The target is a phage protein of the NinX family, from Pectobacterium, and the sequence used here may be just one domain of it.

Target sequence: MKVKTSELRGDALDWATAKAEGLRLAIIDSEAMNITADGRVFHHVRFTEYWDICGPLIEKYWVDLFQEGTDDNFIWYAKTPHLMGESECGETPQIAICRAVVASLLGDEIELPEGLANGLD

The starting design is an 87-residue minibinder: SAHVEAAKEILRKAMKDEEALEKVRDRAREVVENLPEDDEEAQKQMMGILAELGKEVGVDFEPLEKDDPDAARIARNAYKFFKMVQQ

Co-folded model of the target and the binder:
Amino acid sequence: MKVKTSELRGDALDWATAKAEGLRLAIIDSEAMNITADGRVFHHVRFTEYWDICGPLIEKYWVDLFQEGTDDNFIWYAKTPHLMGESECGETPQIAICRAVVASLLGDEIELPEGLANGLD
Amino acid sequence: SAHVEAAKEILRKAMKDEEALEKVRDRAREVVENLPEDDEEAQKQMMGILAELGKEVGVDFEPLEKDDPDAARIARNAYKFFKMVQQ
């Protein structure tokens, strides 16, 4: 199933970010799991939920992180040199960063496993 | 713009093609470390390196006219990219 990178969220965005980072993944019972080099299976890396997981992407990809909006309606934006001045946005800084990294390395559309499409609602 | 989209694709492919990056590495390093003071010359050199990288990754990149509004935008981001990959 092809999905626009700008619409990724939740488990689907975590999966896409892990794929861009070269982590090995499997889908087990509609859940994304990491696979170690020796074949062990663990829960997927939650790039969008924890700063200690997401934060290193900022320096690695030279992420420019900022916010814009009026009054109490702020949106977070992130861009990389890959994006040529274009940005991704998100409700949290982590969402914006992960979308920017995915767009940079995988493009504006990605193929999602069928089990992860439910995480887009 | 078509030029912006081509530039994005060149860099996306280059991140997965170390051999292509190697072929422009010395030229890119020289320009990044000795950026010309003349903005038009700096842009011209960045565009040239990006076009060469495009040939290596199979993406056509037609040089922009110097008065094209995208020229400075692409050159600035190409500069950042080449500086980033030298770390």

The site combines helical target residues (Lys60, Tyr61, Pro81 to Leu83, Ala103 to Leu106) with loop residues (Trp62, Thr80, Met84 to Glu86, Gly107, Asp108). The binder meets it mainly with helices 1 and 4. All structures and binding outcomes here are computed predictions, not assay results. Mutations always refer to the binder, and each trial alters the working design, the best one so far.

Problem: What's the likely effect of R12V+N77L?

Solution: Likely a large loss in binding. Before the change, binder Arg12 in helix 1 lies against target Leu105 and Leu106, and binder Asn77 in helix 4 against target Met84. Afterward, no reliable pose emerges. Hydrophobic replacements look reasonable for these partners, but valine may lack arginine's reach, or leucine may fit poorly where asparagine sat.

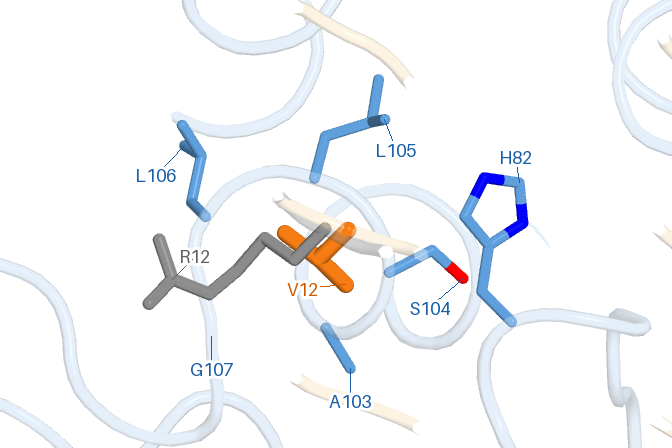
R12V laid onto the earlier pose near target Leu105 and Leu106, with the old side chain gray, the new one orange and target residues blue. These views use one predicted model apiece and draw its polar contacts as dashes; the text goes by what most predictions agree on, which may be fewer bonds.

Problem: Would A7L+I74L be a predicted gain or loss for binding?

Solution: A large predicted loss. Binder Ala7 in helix 1 and Ile74 in helix 4 both touch target Met84, and the variant has no dependable placement. Added bulk at 7 or altered branching at 74 may crowd that methionine.

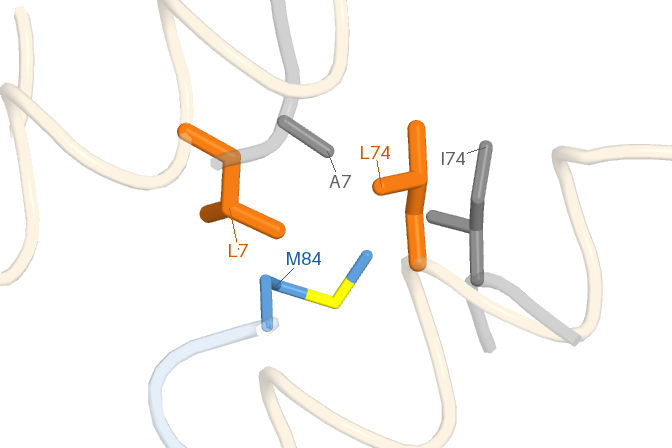
A7L+I74L beside target Met84.

Problem: Is the F81M variant predicted to bind more tightly than the working design?

Solution: No, less tightly. Binder Phe81 in helix 4 rests on target His82. Methionine keeps that contact and adds target Pro81, while binder Gln87 loses target Trp62. A flexible chain probably supports the histidine less well than a flat ring does.

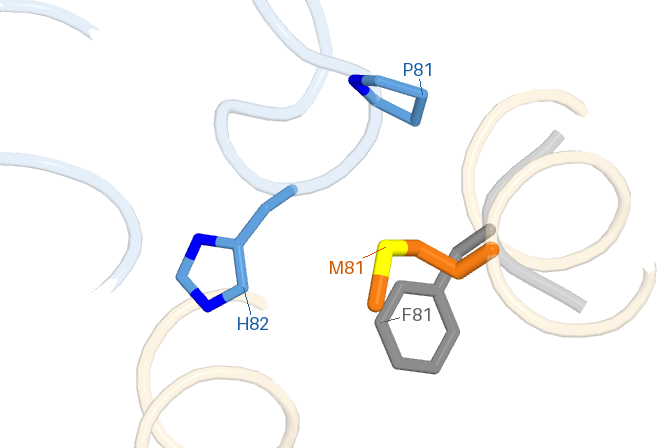
F81M beside target Pro81 and His82.

Problem: Should the L35K+E62K variant be considered a downgrade in predicted binding?

Solution: No, an upgrade, and it becomes the working design. Both positions lie in binder loops, with no lasting target contact before or after. Binder Arg12 newly touches target Ser104, but that hardly explains the gain. The added positive charge or a change in the loops may help indirectly.

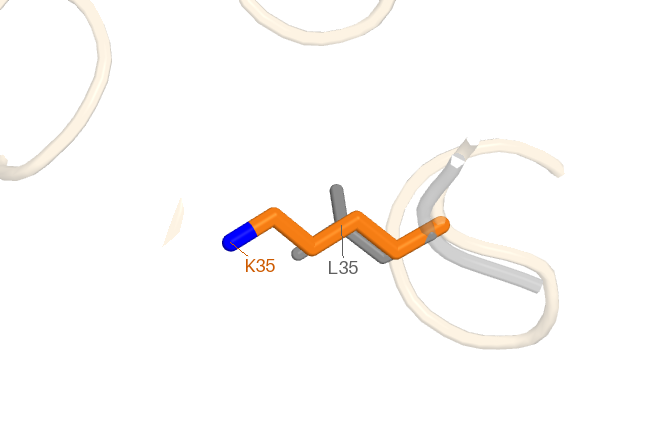
L35K, with no target residue close enough to be drawn.

Problem: What's the likely effect of M15R+F81L?

Solution: Likely a large loss in binding. Binder Met15 in helix 1 spans target His82 and Leu105, and binder Phe81 also meets His82. The variant cannot be placed with confidence. It brings a charge into a largely nonpolar contact and removes a ring, and either could unsettle the packing around the histidine.

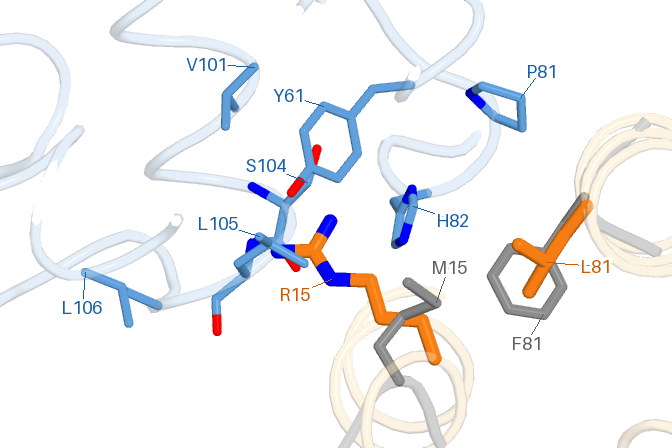
M15R+F81L laid onto the earlier pose near target Tyr61, His82 and Leu105.

Problem: Would F81S+M84Q be a gain or a loss for modelled binding?

Solution: A large modelled loss. In helix 4 of the working design, Phe81 covers target His82, and the binder's own Met84 lies against target Tyr61 and Trp62. With polar residues at both positions, no convincing complex forms, plausibly because these target rings lose their nonpolar cover.

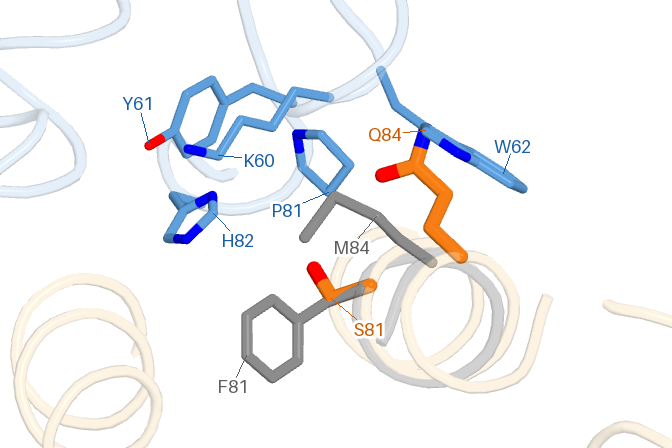
F81S+M84Q laid onto the earlier pose near target Tyr61, Trp62 and His82.

Problem: Is the L11F+Q87E variant expected to bind more tightly than the working design?

Solution: No, much less tightly. At binder position 11 in helix 1, phenylalanine touches target His82 and Met84 just as leucine does, and binder Met84 gains contact with target His82. At the binder's tail, Glu87 gives up the contact Gln87 makes with target Trp62. Crowding at 11 or the new charge at 87 could be responsible.

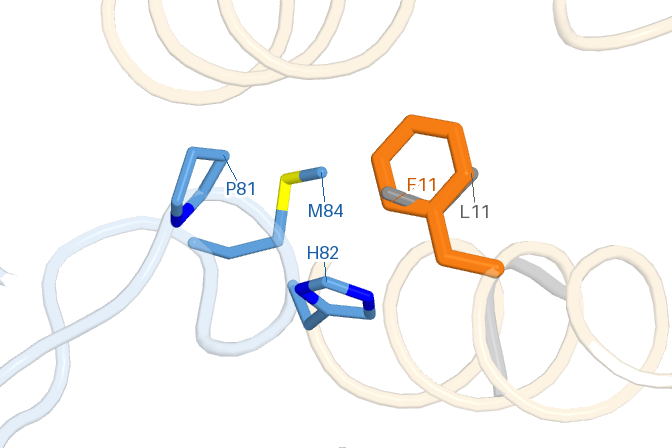
L11F beside target Pro81, His82 and Met84.

Problem: Should the L11A variant be considered a downgrade in predicted binding?

Solution: No, an upgrade, and L11A is carried forward. Alanine keeps leucine's contact with target His82 but no longer reaches target Met84. Elsewhere, binder Val4 gains target Glu86, binder Arg73 gains target Gly85, and binder Met84 gains target His82. Binder Arg12 lets go of target Ser104, and binder Ile74 of target Met84. This reshuffling suggests that a smaller side chain lets the helices settle more comfortably on the target.

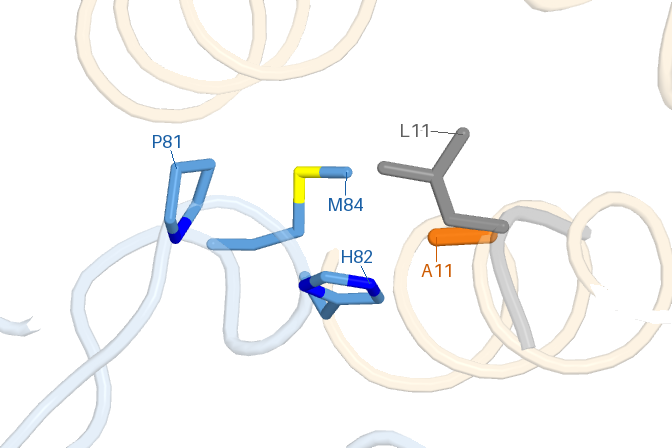
L11A beside target Pro81, His82 and Met84.

Problem: What's the likely effect of E5D+R12I?

Solution: Likely a loss in binding. In helix 1, binder Glu5 sits near the like charges of target Glu86 and Asp108, whereas aspartate is near Glu86 alone. Binder Lys8 also gains packing against target Glu86. However, binder Arg12 runs along target Leu105, Leu106 and Gly107, while isoleucine touches Ser104 and Gly107 and misses both leucines. That lost packing may outweigh any relief from repulsion.

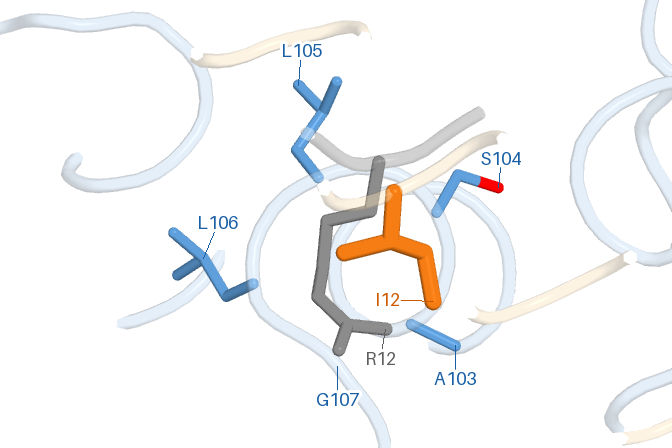
R12I beside target Ser104, Leu105, Leu106 and Gly107.

Problem: Would A11R+M84I be a predicted gain or loss for binding?

Solution: A large predicted loss. Binder Ala11 touches target His82, and binder Met84 now reaches target Tyr61, Trp62, Pro81 and His82. The variant yields no trustworthy pose. Arginine may be too bulky at 11, and branched isoleucine may be unable to follow methionine's path among the rings.

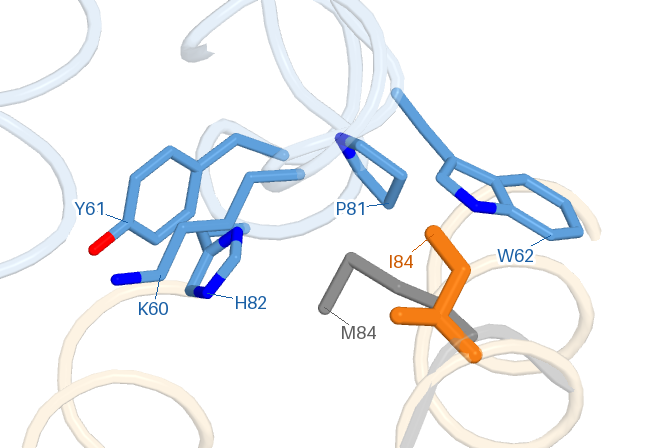
M84I laid onto the earlier pose near target Tyr61, Trp62, Pro81 and His82.

Problem: Is the A7S+F81Y variant predicted to bind more tightly than the working design?

Solution: No, much less tightly. Binder Ala7 meets target Met84 and binder Phe81 meets target His82, but the variant's placement is uncertain. Each mutation adds a hydroxyl group, which is costly to bury without a hydrogen-bond partner. Either could be the cause.

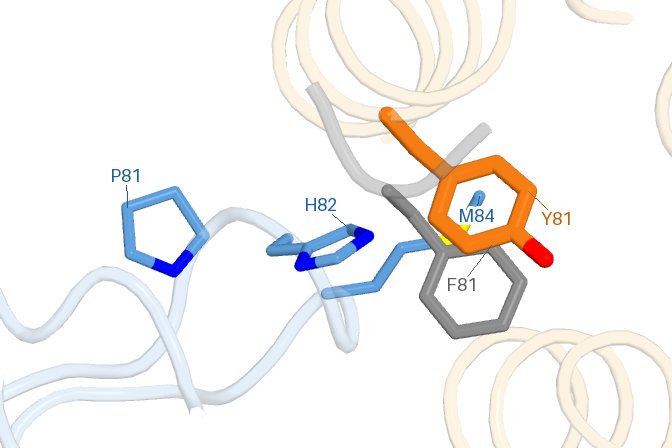
F81Y beside target Pro81, His82 and Met84.

Problem: Should the M15L variant be considered a downgrade in expected binding?

Solution: Yes, a large downgrade. Leucine touches target His82 and Leu105 just as binder Met15 does, so the contacts do not explain the result. Methionine's unbranched shape may simply fit better.

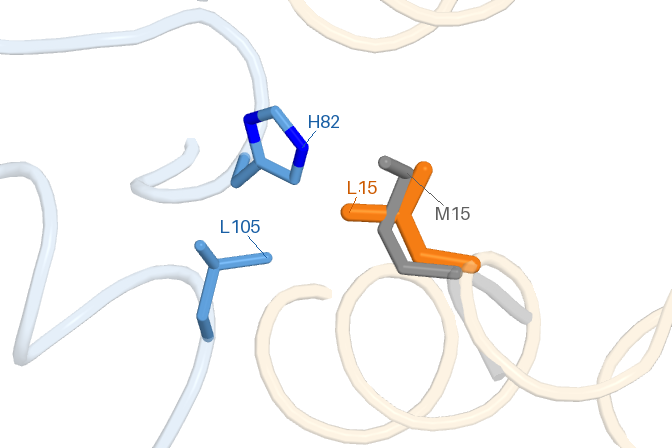
M15L beside target His82 and Leu105.

Problem: What's the likely effect of F81K?

Solution: Likely a large loss in binding. Replacing the binder ring that rests on target His82 is enough by itself to leave no reliable pose. Lysine, like methionine earlier, lacks a flat face, and its charge is probably an added burden here.

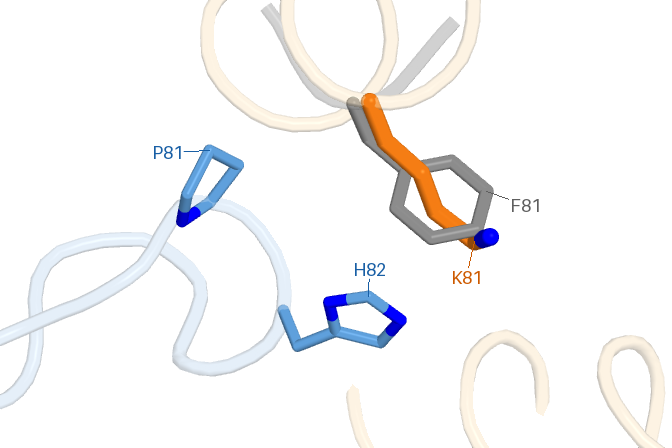
F81K beside target Pro81 and His82.

Problem: Would P36D+F81W be a gain or a loss for modelled binding?

Solution: A modelled gain, and both mutations join the working design. Binder position 36 is in a loop, with no lasting target contact as either residue. At binder position 81, tryptophan retains phenylalanine's packing on target His82, extends it to target Pro81, and hydrogen bonds to His82. Meanwhile, binder Met15 loses target Leu105, and binder Lys16 and Arg73 lose their hydrogen bonds to the backbone of target Leu105 and Met84, respectively. The broad indole ring with its NH donor is a plausible source of the gain, though P36D may contribute.

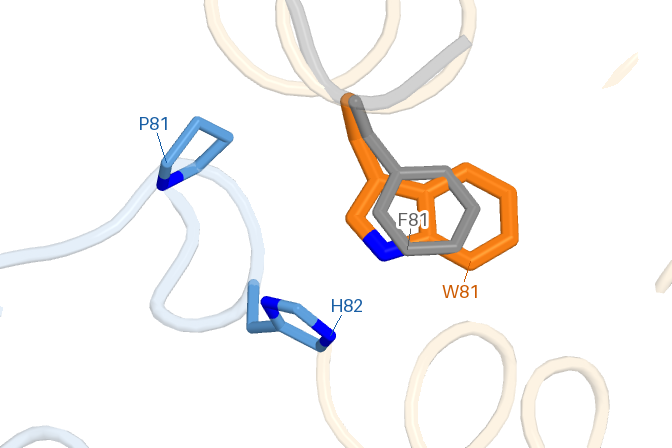
F81W beside target Pro81 and His82.

Problem: Is the R12Y+R73I variant expected to bind more tightly than the working design?

Solution: No, less tightly. Tyrosine at binder position 12 keeps arginine's contacts with target Leu105 and Leu106 but misses Gly107. In helix 4, binder Arg73 rests on target Gly85, whereas isoleucine only grazes target Met84 and Gly85. Both mutations also remove positive charge near an acidic part of the target, which may add to the cost.

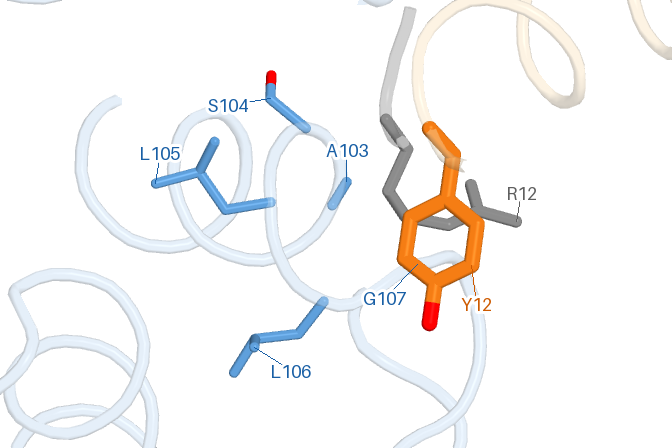
R12Y beside target Leu105, Leu106 and Gly107.

Problem: Should the R12Y+W81N variant be considered a downgrade in predicted binding?

Solution: Yes, a large downgrade. Binder Arg12 lines target Leu105 to Gly107, and binder Trp81 covers target Pro81 and His82. With both replaced, no credible pose remains. Since R12Y still allows a pose in the previous trial, suspicion falls on W81N: asparagine can hydrogen bond but offers little packing surface.

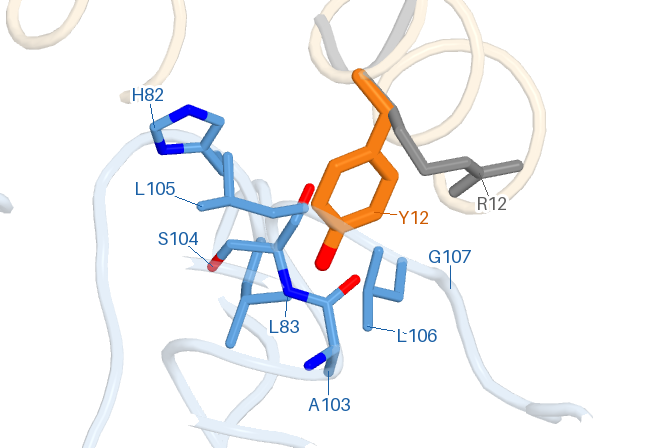
R12Y laid onto the earlier pose near target Leu105, Leu106 and Gly107.

The best design overall carries L11A+L35K+P36D+E62K+F81W. Its interface is modelled with confidence, and its predicted binding is far better than that of the starting design.

Final sequence: SAHVEAAKEIARKAMKDEEALEKVRDRAREVVENKDEDDEEAQKQMMGILAELGKEVGVDFKPLEKDDPDAARIARNAYKWFKMVQQ

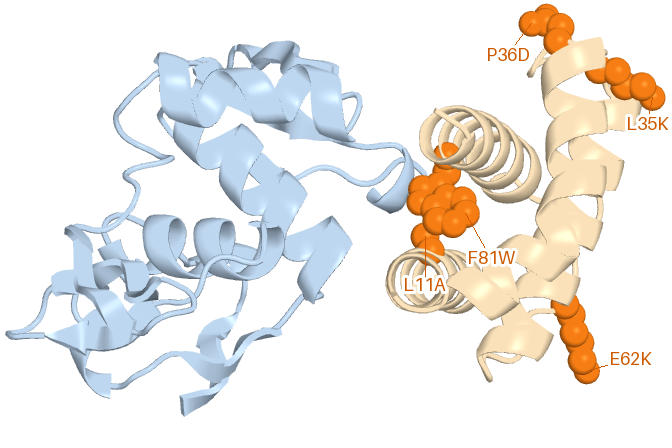
The whole final complex, with the target pale blue, the binder pale orange and the side chains that differ from the start as orange spheres.

The predictions favor a binder that fits closely around target Pro81, His82 and Met84. At binder position 81 they favor a large aromatic side chain, with tryptophan supplying both packing and a hydrogen bond in the best design. Methionine and lysine each do worse than phenylalanine there, and the pairs containing leucine, serine, tyrosine or asparagine all fare badly. At binder position 11, small alanine is preferred to leucine. Methionine is preferred to leucine at 15, although it has no lasting target contact in the final model.

Around this center, the favored design keeps binder Ala7 and Asn77 against target Met84, and binder Lys80 against target Pro81. Its own flexible Met84 lies along target Tyr61, Trp62 and Pro81, with binder Lys83 and Gln87 also on Trp62. Long, positively charged side chains serve the acidic edge: binder Lys8 forms salt bridges with target Glu86 and Asp108, binder Arg12 follows target Leu105 to Gly107, and binder Arg73 meets target Gly85. Support for these choices comes from paired mutations or contacts alone, so it is less certain, as is the individual value of the binder's loop changes.

The predictions argue for avoiding bulk at binder positions 7 and 11, polar or branched replacements for the binder's methionines at 15 and 84, hydrophobic substitutes for its arginines at 12 and 73, and above all the loss of the aromatic ring against target His82.